User: What surface does this minibinder cover on its target, an NADPH-dependent FMN reductase-like domain-containing protein?

Target: MKIVAFGASNSSTSINKALASYAANQIDGAEVKVLDLNDYQVPMFSEDTEKEIGQAEGAKAFLADLEQADAIIVSFAEHNGSYTAAYKNLFDWSTRIERNVFQEKPVVYLATSPGPGGAQTVLAAATGSAPYFGAKVKASLSVPSFYDNFDLEAGTFRNAEIEQQLKQAVGEISATAVIA

Starting binder: SLAMDRLYQKLKARDPERARQLAEEVDRNVGDEPFGPEAEELIDELVDVLDAGGSDAEVARLVLEIKEELARERRR

Folding the sequences together gives this model.
């Protein structure tokens, strides 16, 4: 089973990328590819720019990588109660090529933040719009207070209850796998 | 970031209330983005002070300076 995972952020130190990577690697036997949104450079979206350049090359590459996946794990960073500009911009360019950005694939949506909010607002927005963009959400989980709950140096959870919730969430993807 | 994780754990061991307040300030002003260079220098300084067993007054001063720098960076 091929899993594509990313943090919906272009931050070089993204805690959401760290969480998405950890989550994907909890699926036994999965072939994991962790994306870095910085690899999909696109200009600021506008209809004028689209008229000039057509489809953005970074968005084509992003969609191609999603197409290779059997399932997708996204952890959303929250900027000002919404998506990061980097993710939203790439997403908007991607919808100009294919509105079903997630291509009817099973997804797990995560979100985390340093504080108690756990990026819940952007997580709710993403989950609510998921069917419109071809994402079959199998589970969602907000991880508040990231530095209390996750040990970034060790790459593991500090909190067994939240870790179990994460494993249960990603288990919804592997539950469709054939068991020998 | 690793810098924030190291700072948070060391500060929490010494002053859990300050650590919680700093994490909320980071969430409000920085979120998932990297710190600017001025904030990174202050974070490194506070880690060094914590490792050296510095005074409560010195820790409190550096926490306040970090909070002020994070707010300044958000306005950029």
């Amino acid at each position: 089973m091929k899993i594509v995972a990313f943090g919906a952020s272009n931050s070089s130190t993204s805690i959401n990328k760290a969480l998405a990577s950890y989550a994907a690697n909890q699926i036994d036997g999965a072939e994991v590819k962790v994306l870095d949104l910085n690899d999909y450079q696109v200009p600021m979206f506008s209809e004028d720019t689209e008229k000039e350049i057509g489809q953005a090359e970074g968005a084509k590459a992003f969609l191609a990588d999603l197409e290779q996946a059997d399932a997708i794990i996204v952890s959303f960073a929250e900027h000002n109660g919404s998506y990061t500009a980097a993710y939203k911009n790439l997403f908007d360019w991607s919808t100009r090529i294919e509105r079903n950005v997630f291509q009817e694939k099973p997804v797990v949506y995560l979100a985390t933040s340093p504080g108690p909010g756990g990026a819940q607002t952007v997580l709710a927005a993403a989950t609510g719009s998921a069917p419109y963009f071809g994402a079959k959400v199998k589970a969602s989980l907000s991880v508040p207070s990231f530095y209390d709950n996750f040990d970034l140096e060790a790459g593991t959870f500090r909190n067994a209850e939240i870790e179990q919730q994460l494993k249960q969430a990603v288990g919804e993807i592997s539950a469709t796998a054939v068991i020998a | 970031s690793l810098a924030m994780d190291r700072l948070y754990q060391k500060l929490k061991a010494r002053d859990p209330e300050r650590a919680r307040q700093l994490a909320e300030e980071v969430d409000r002003n920085v979120g998932d983005e990297p710190f600017g260079p001025e904030a990174e220098e202050l974070i490194d300084e506070l880690v060094d002070v914590l490792d050296a067993g510095g005074s409560d007054a010195e820790v409190a001063r550096l926490v306040l300076e970090i909070k002020e720098e994070l707010a300044r960076e958000r306005r950029r």

Expert: Mostly loops: the target's Ser9 to Asn16 stretch, Ala77 to Asn80, a segment rich in proline and glycine from Ser113 to Gly118, and a patch from Tyr147 to Arg158. All structures and outcomes here come from computed models of the complex, not from measurement.

User: Round 1 is S1N. The binder's Ser1 touches target Thr13 and makes a backbone hydrogen bond to Tyr147. What happens?

Expert: The swap is predicted to be deleterious, with no reliable placement of the binder. Asparagine may be too large here. The starting design remains the reference, the best so far.

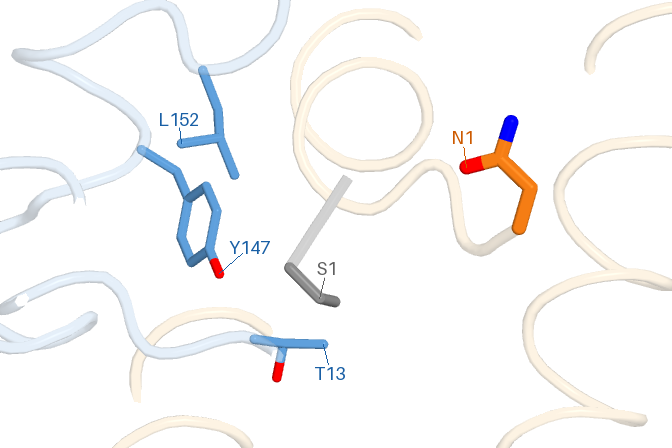
S1N overlaid on the earlier pose near target Thr13, Tyr147 and Leu152, with the old side chain gray, the new one orange and target residues blue. Each close-up shows one of several predicted models, with close polar atoms joined by dashes; the text counts only contacts that most of the models share.

User: Round 2 is Y8L+K12R+A23L. Binder Tyr8 lies against target Tyr147 and hydrogen-bonds to Asp148, Lys12 forms a salt bridge with Asp148, and Ala23 grazes Pro114 and Gly115.

Expert: This is predicted to bind far worse, and its pose is uncertain. Leucine cannot make tyrosine's hydrogen bond, though any of the three swaps could be responsible.

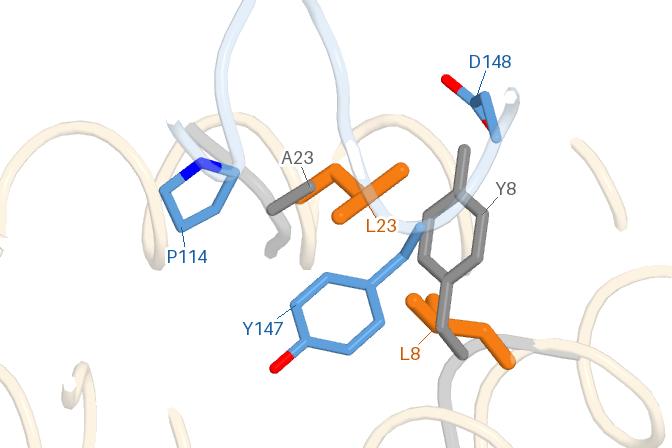
Y8L and A23L with target Pro114, Tyr147 and Asp148.

User: What about M4F+V26A+R74H in round 3? Binder Met4 rests on target Tyr147, Val26 rests on Pro114, and Arg74 hydrogen-bonds to Asn80.

Expert: The combination is computed to be favorable and becomes the reference. Phe4 and Ala26 keep those partners, His74 only brushes Asn80, and binder Asp27 gains a hydrogen bond to the Gly117 backbone. An aromatic ring may suit Tyr147, and alanine may let the second helix settle closer, but their effects cannot be separated.

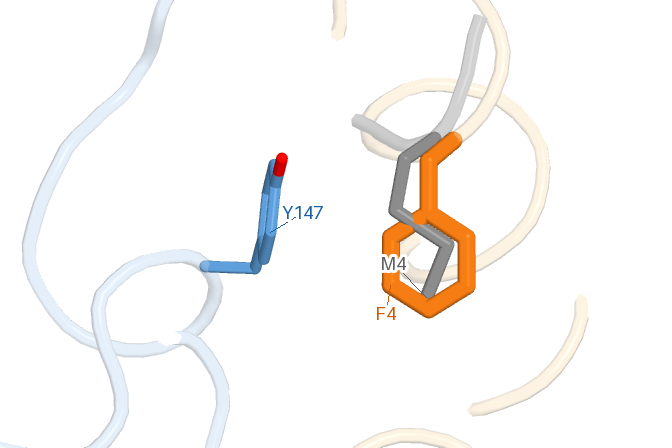
M4F beside target Tyr147.

User: Round 4 tries F4W+P34D, where binder Phe4 contacts target Tyr147 and Pro34 contacts Ser11.

Expert: Binding is predicted to be better, so both carry forward. Trp4 stays on Tyr147, while Asp34 hardly reaches Ser11. Binder Glu33 trades its packing against His79 for hydrogen bonds to Thr13 and Tyr147, although Asp5 loses packing against Leu152 and Arg6 loses a salt bridge to Glu153. A broader ring or a looser loop could explain the gain.

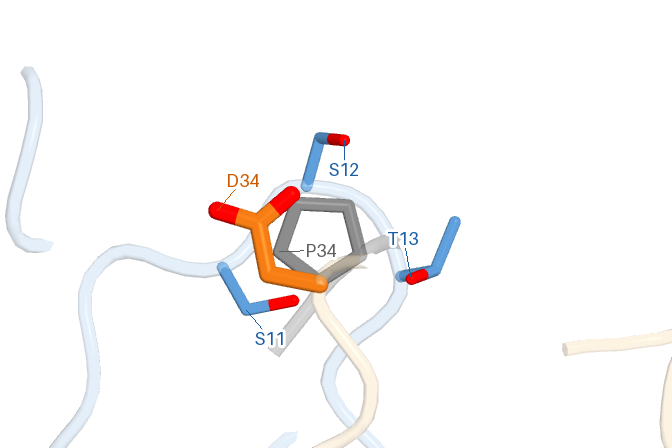
P34D near target Ser11, Ser12 and Thr13.

User: Round 5 is W4F+Q9E+A23Y. Binder Trp4 sits on target Tyr147, Gln9 hydrogen-bonds to that residue's backbone and touches Arg158, and Ala23 skims Pro114 and Gly115.

Expert: These are predicted to be strongly deleterious, leaving no dependable pose. Phe4 works in an earlier reference, so suspicion falls on the others: glutamate cannot donate glutamine's hydrogen bond, and tyrosine may crowd the target loop.

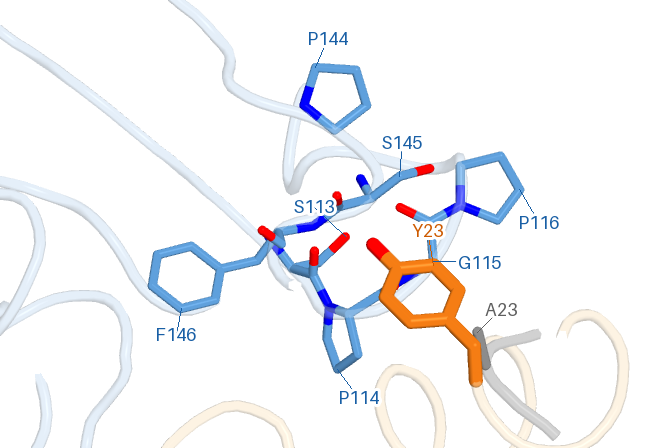
A23Y overlaid on the earlier pose, with target Ser113 to Pro116 and Pro144 to Phe146.

User: And I43M in round 6? Ile43, in the binder's third helix, has no lasting contact with the target.

Expert: It is computed to be unfavorable and is dropped. Met43 makes no lasting contact either, so the interface offers no explanation.

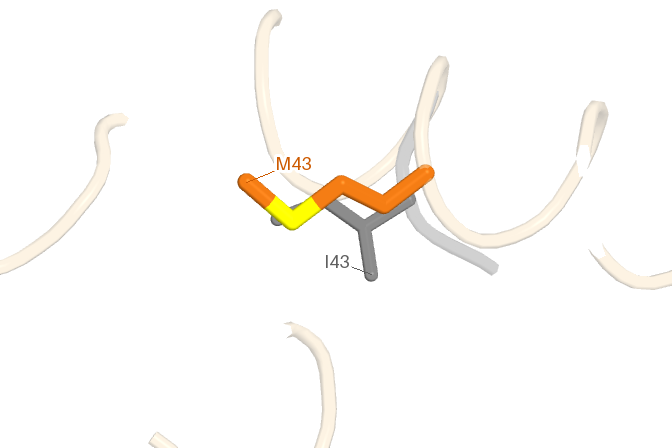
I43M, with no target residue near enough to draw.

User: Round 7 combines E24F+D27I+E33D. Binder Glu24 touches target Pro116, and Asp27 hydrogen-bonds to Ser113 and the backbones of Gly115 and Gly117. Glu33 bonds to Thr13 and Tyr147.

Expert: The variant is predicted to bind much worse, and cannot be placed with confidence. Glycine loops expose backbone NH groups that suit a carboxylate, so losing Asp27 is a plausible cause, though not an isolated one.

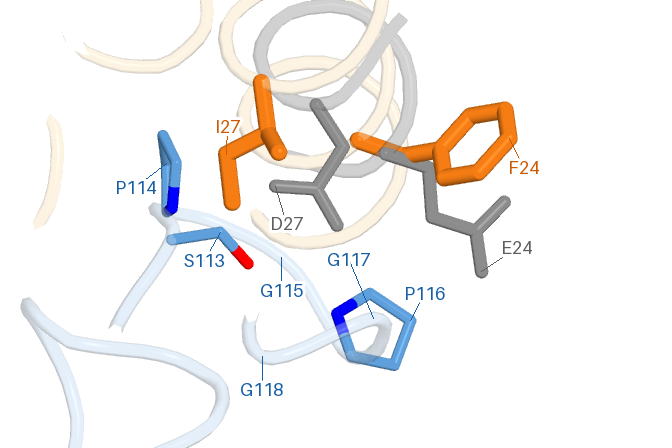
D27I and E24F overlaid on the earlier pose, beside target Ser113 to Gly118.

User: Round 8 is V30I. Val30, in the binder's second helix, makes no consistent target contact.

Expert: This swap is predicted to be beneficial and joins the reference. Ile30 also stays off the target, so its contacts do not account for the gain. It might improve the binder's own packing.

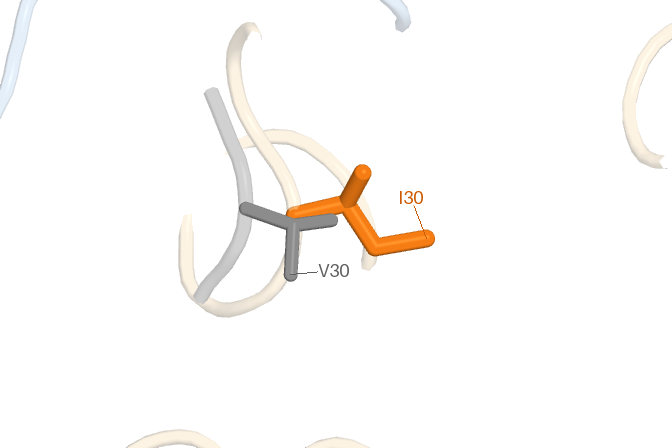
V30I, with no target residue within drawing range.

User: How does L2N fare in round 9? Binder Leu2 nestles against target Leu152 and Glu153.

Expert: It is computed to be highly unfavorable. Asn2 loses steady contact, and the Ser1 contact with Thr13 disappears, along with the hydrogen bonds from Asp5 to Leu152 and from Tyr8 to Asp148. Leucine's nonpolar packing probably anchors this end of the first helix.

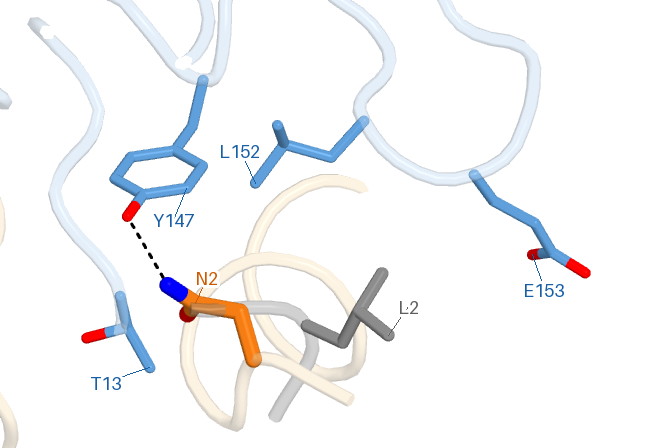
L2N with target Thr13, Tyr147, Leu152 and Glu153.

User: Round 10 is K12I+E24Q+D27M. Binder Lys12 pairs with target Asp148, Glu24 meets Pro116, and Asp27 bonds to Ser113, Gly115 and Gly117.

Expert: Predicted binding is far worse, with no trustworthy pose. Isoleucine cannot form the salt bridge, and methionine is a poor hydrogen-bond acceptor. Either loss could matter.

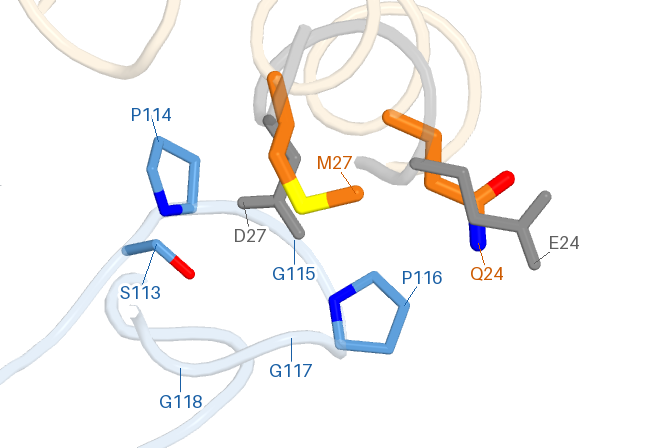
D27M and E24Q beside target Ser113 to Gly118.

User: Round 11 tries Q9M. Binder Gln9 still bonds to the target's Tyr147 backbone and leans on Arg158.

Expert: The swap is predicted to be severely deleterious. Met9 keeps the Arg158 contact but loses the hydrogen bond, while binder Leu2 and Asp5 lose contacts with Leu152. Since the side chains are similar in size, the amide is probably what counts.

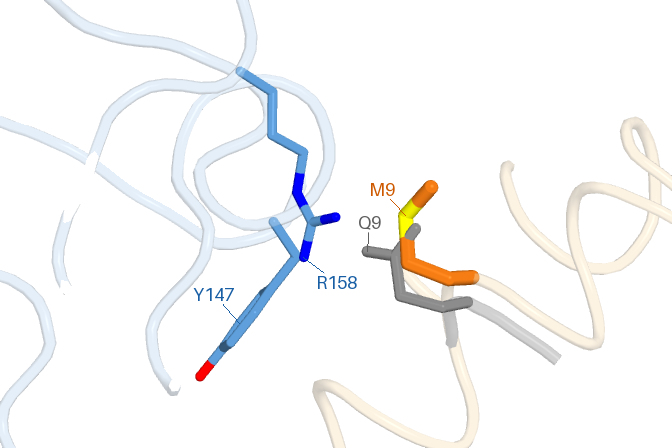
Q9M with target Tyr147 and Arg158.

User: Round 12 is D27E+D32V+E33D. Binder Asp27 holds the target's glycine loop, and Asp32 hydrogen-bonds to Ser9, Ser11, Ser14, Ile15 and Asn16. In this reference, Glu33 rests on His79.

Expert: The set is computed to be very unfavorable. Glu27 keeps its hydrogen bonds, but Val32 moves to Pro114, and binder Glu24 leaves Pro116. Asp33 takes over only part of Asp32's role, bonding to Ser11 and Ile15. The likeliest cost is losing a carboxylate well placed among hydroxyls and backbone NH groups.

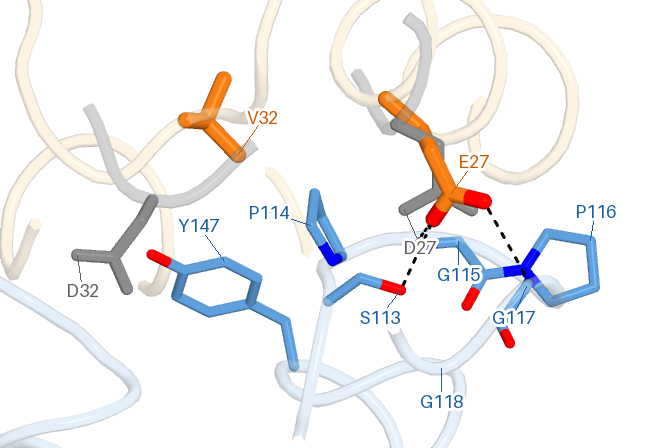
D27E and D32V with target Ser113 to Gly118 and Tyr147.

User: Round 13 brings W4K+D5L+D34S. Binder Trp4 and Asp5 touch target Tyr147. Asp5 also bonds to the Leu152 backbone and pairs with Arg158, near the like-charged Asp151. Asp34 grazes Ser11 and Thr13.

Expert: This is predicted to bind far worse, and no clear pose emerges. Losing the ring at position 4, the carboxylate at 5, or both may be responsible.

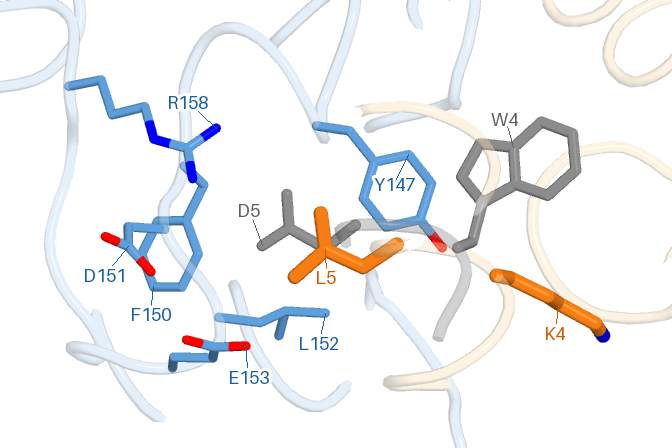
D5L and W4K with target Tyr147, Phe150 to Glu153 and Arg158.

User: Round 14 is W4M+D5H+N29L. Binder Trp4 and Asp5 have those same partners, and Asn29 has no regular target contact.

Expert: Together they are predicted to be strongly deleterious. Met4 still meets Tyr147, and Leu29 stays off the target. His5 touches Tyr147 and Asp151 to Glu153, but lacks aspartate's salt bridge and hydrogen bond. New links from binder Arg6 to Glu153, Gln9 to Arg158 and Asp34 to Thr13 apparently do not compensate.

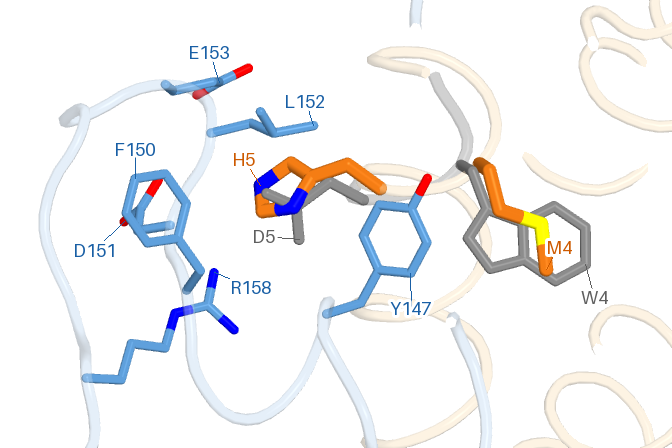
D5H and W4M with target Tyr147, Phe150 to Glu153 and Arg158.

User: Round 15 is Y8A+Q9I. Binder Tyr8 covers target Tyr147 and bonds to Asp148, while Gln9 engages the Tyr147 backbone and Arg158.

Expert: The pair is computed to be highly unfavorable, and the binder's position is unresolved. Both side-chain hydrogen bonds become impossible, and alanine offers little packing. Round 11 suggests that losing Gln9 could be enough.

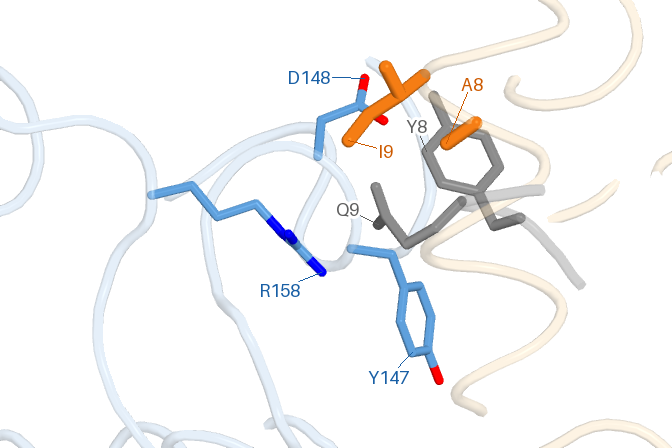
Y8A and Q9I with target Tyr147, Asp148 and Arg158.

User: Which design is best overall?

Expert: The round 8 reference, carrying M4W+V26A+V30I+P34D+R74H. It is predicted to bind far better than the start, with a confidently modelled interface.

Final binder: SLAWDRLYQKLKARDPERARQLAEEADRNIGDEDFGPEAEELIDELVDVLDAGGSDAEVARLVLEIKEELAREHRR

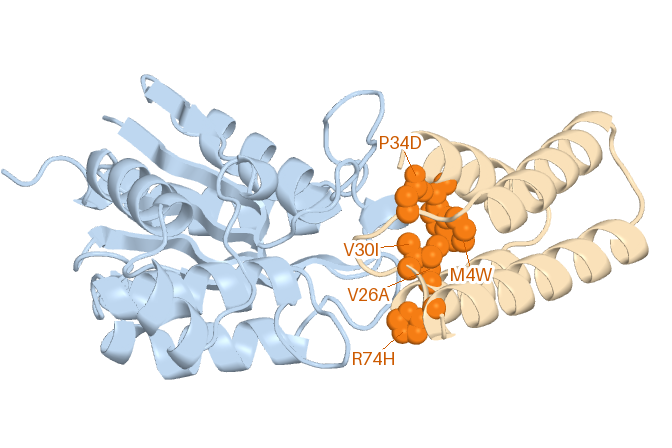
The final complex, with the target pale blue, the binder pale orange and changed side chains as orange spheres.

User: So what does this target want from a binder?

Expert: The predictions favor a first helix that combines packing with specific polar contacts: nonpolar Leu2 against target Leu152, an aromatic at position 4 on Tyr147, Asp5 paired with Arg158, Gln9 bonded to the Tyr147 backbone, and Tyr8 and Lys12 on Asp148. They also favor carboxylates at binder positions 27 and 32, facing the target's glycine and serine loops, and isoleucine at 30.

Single swaps argue against asparagine at 1 or 2 and methionine at 9 or 43. Combined swaps support the remaining preferences less directly, and suggest avoiding bulk at 23 and nonpolar replacements for the hydrogen-bonding side chains.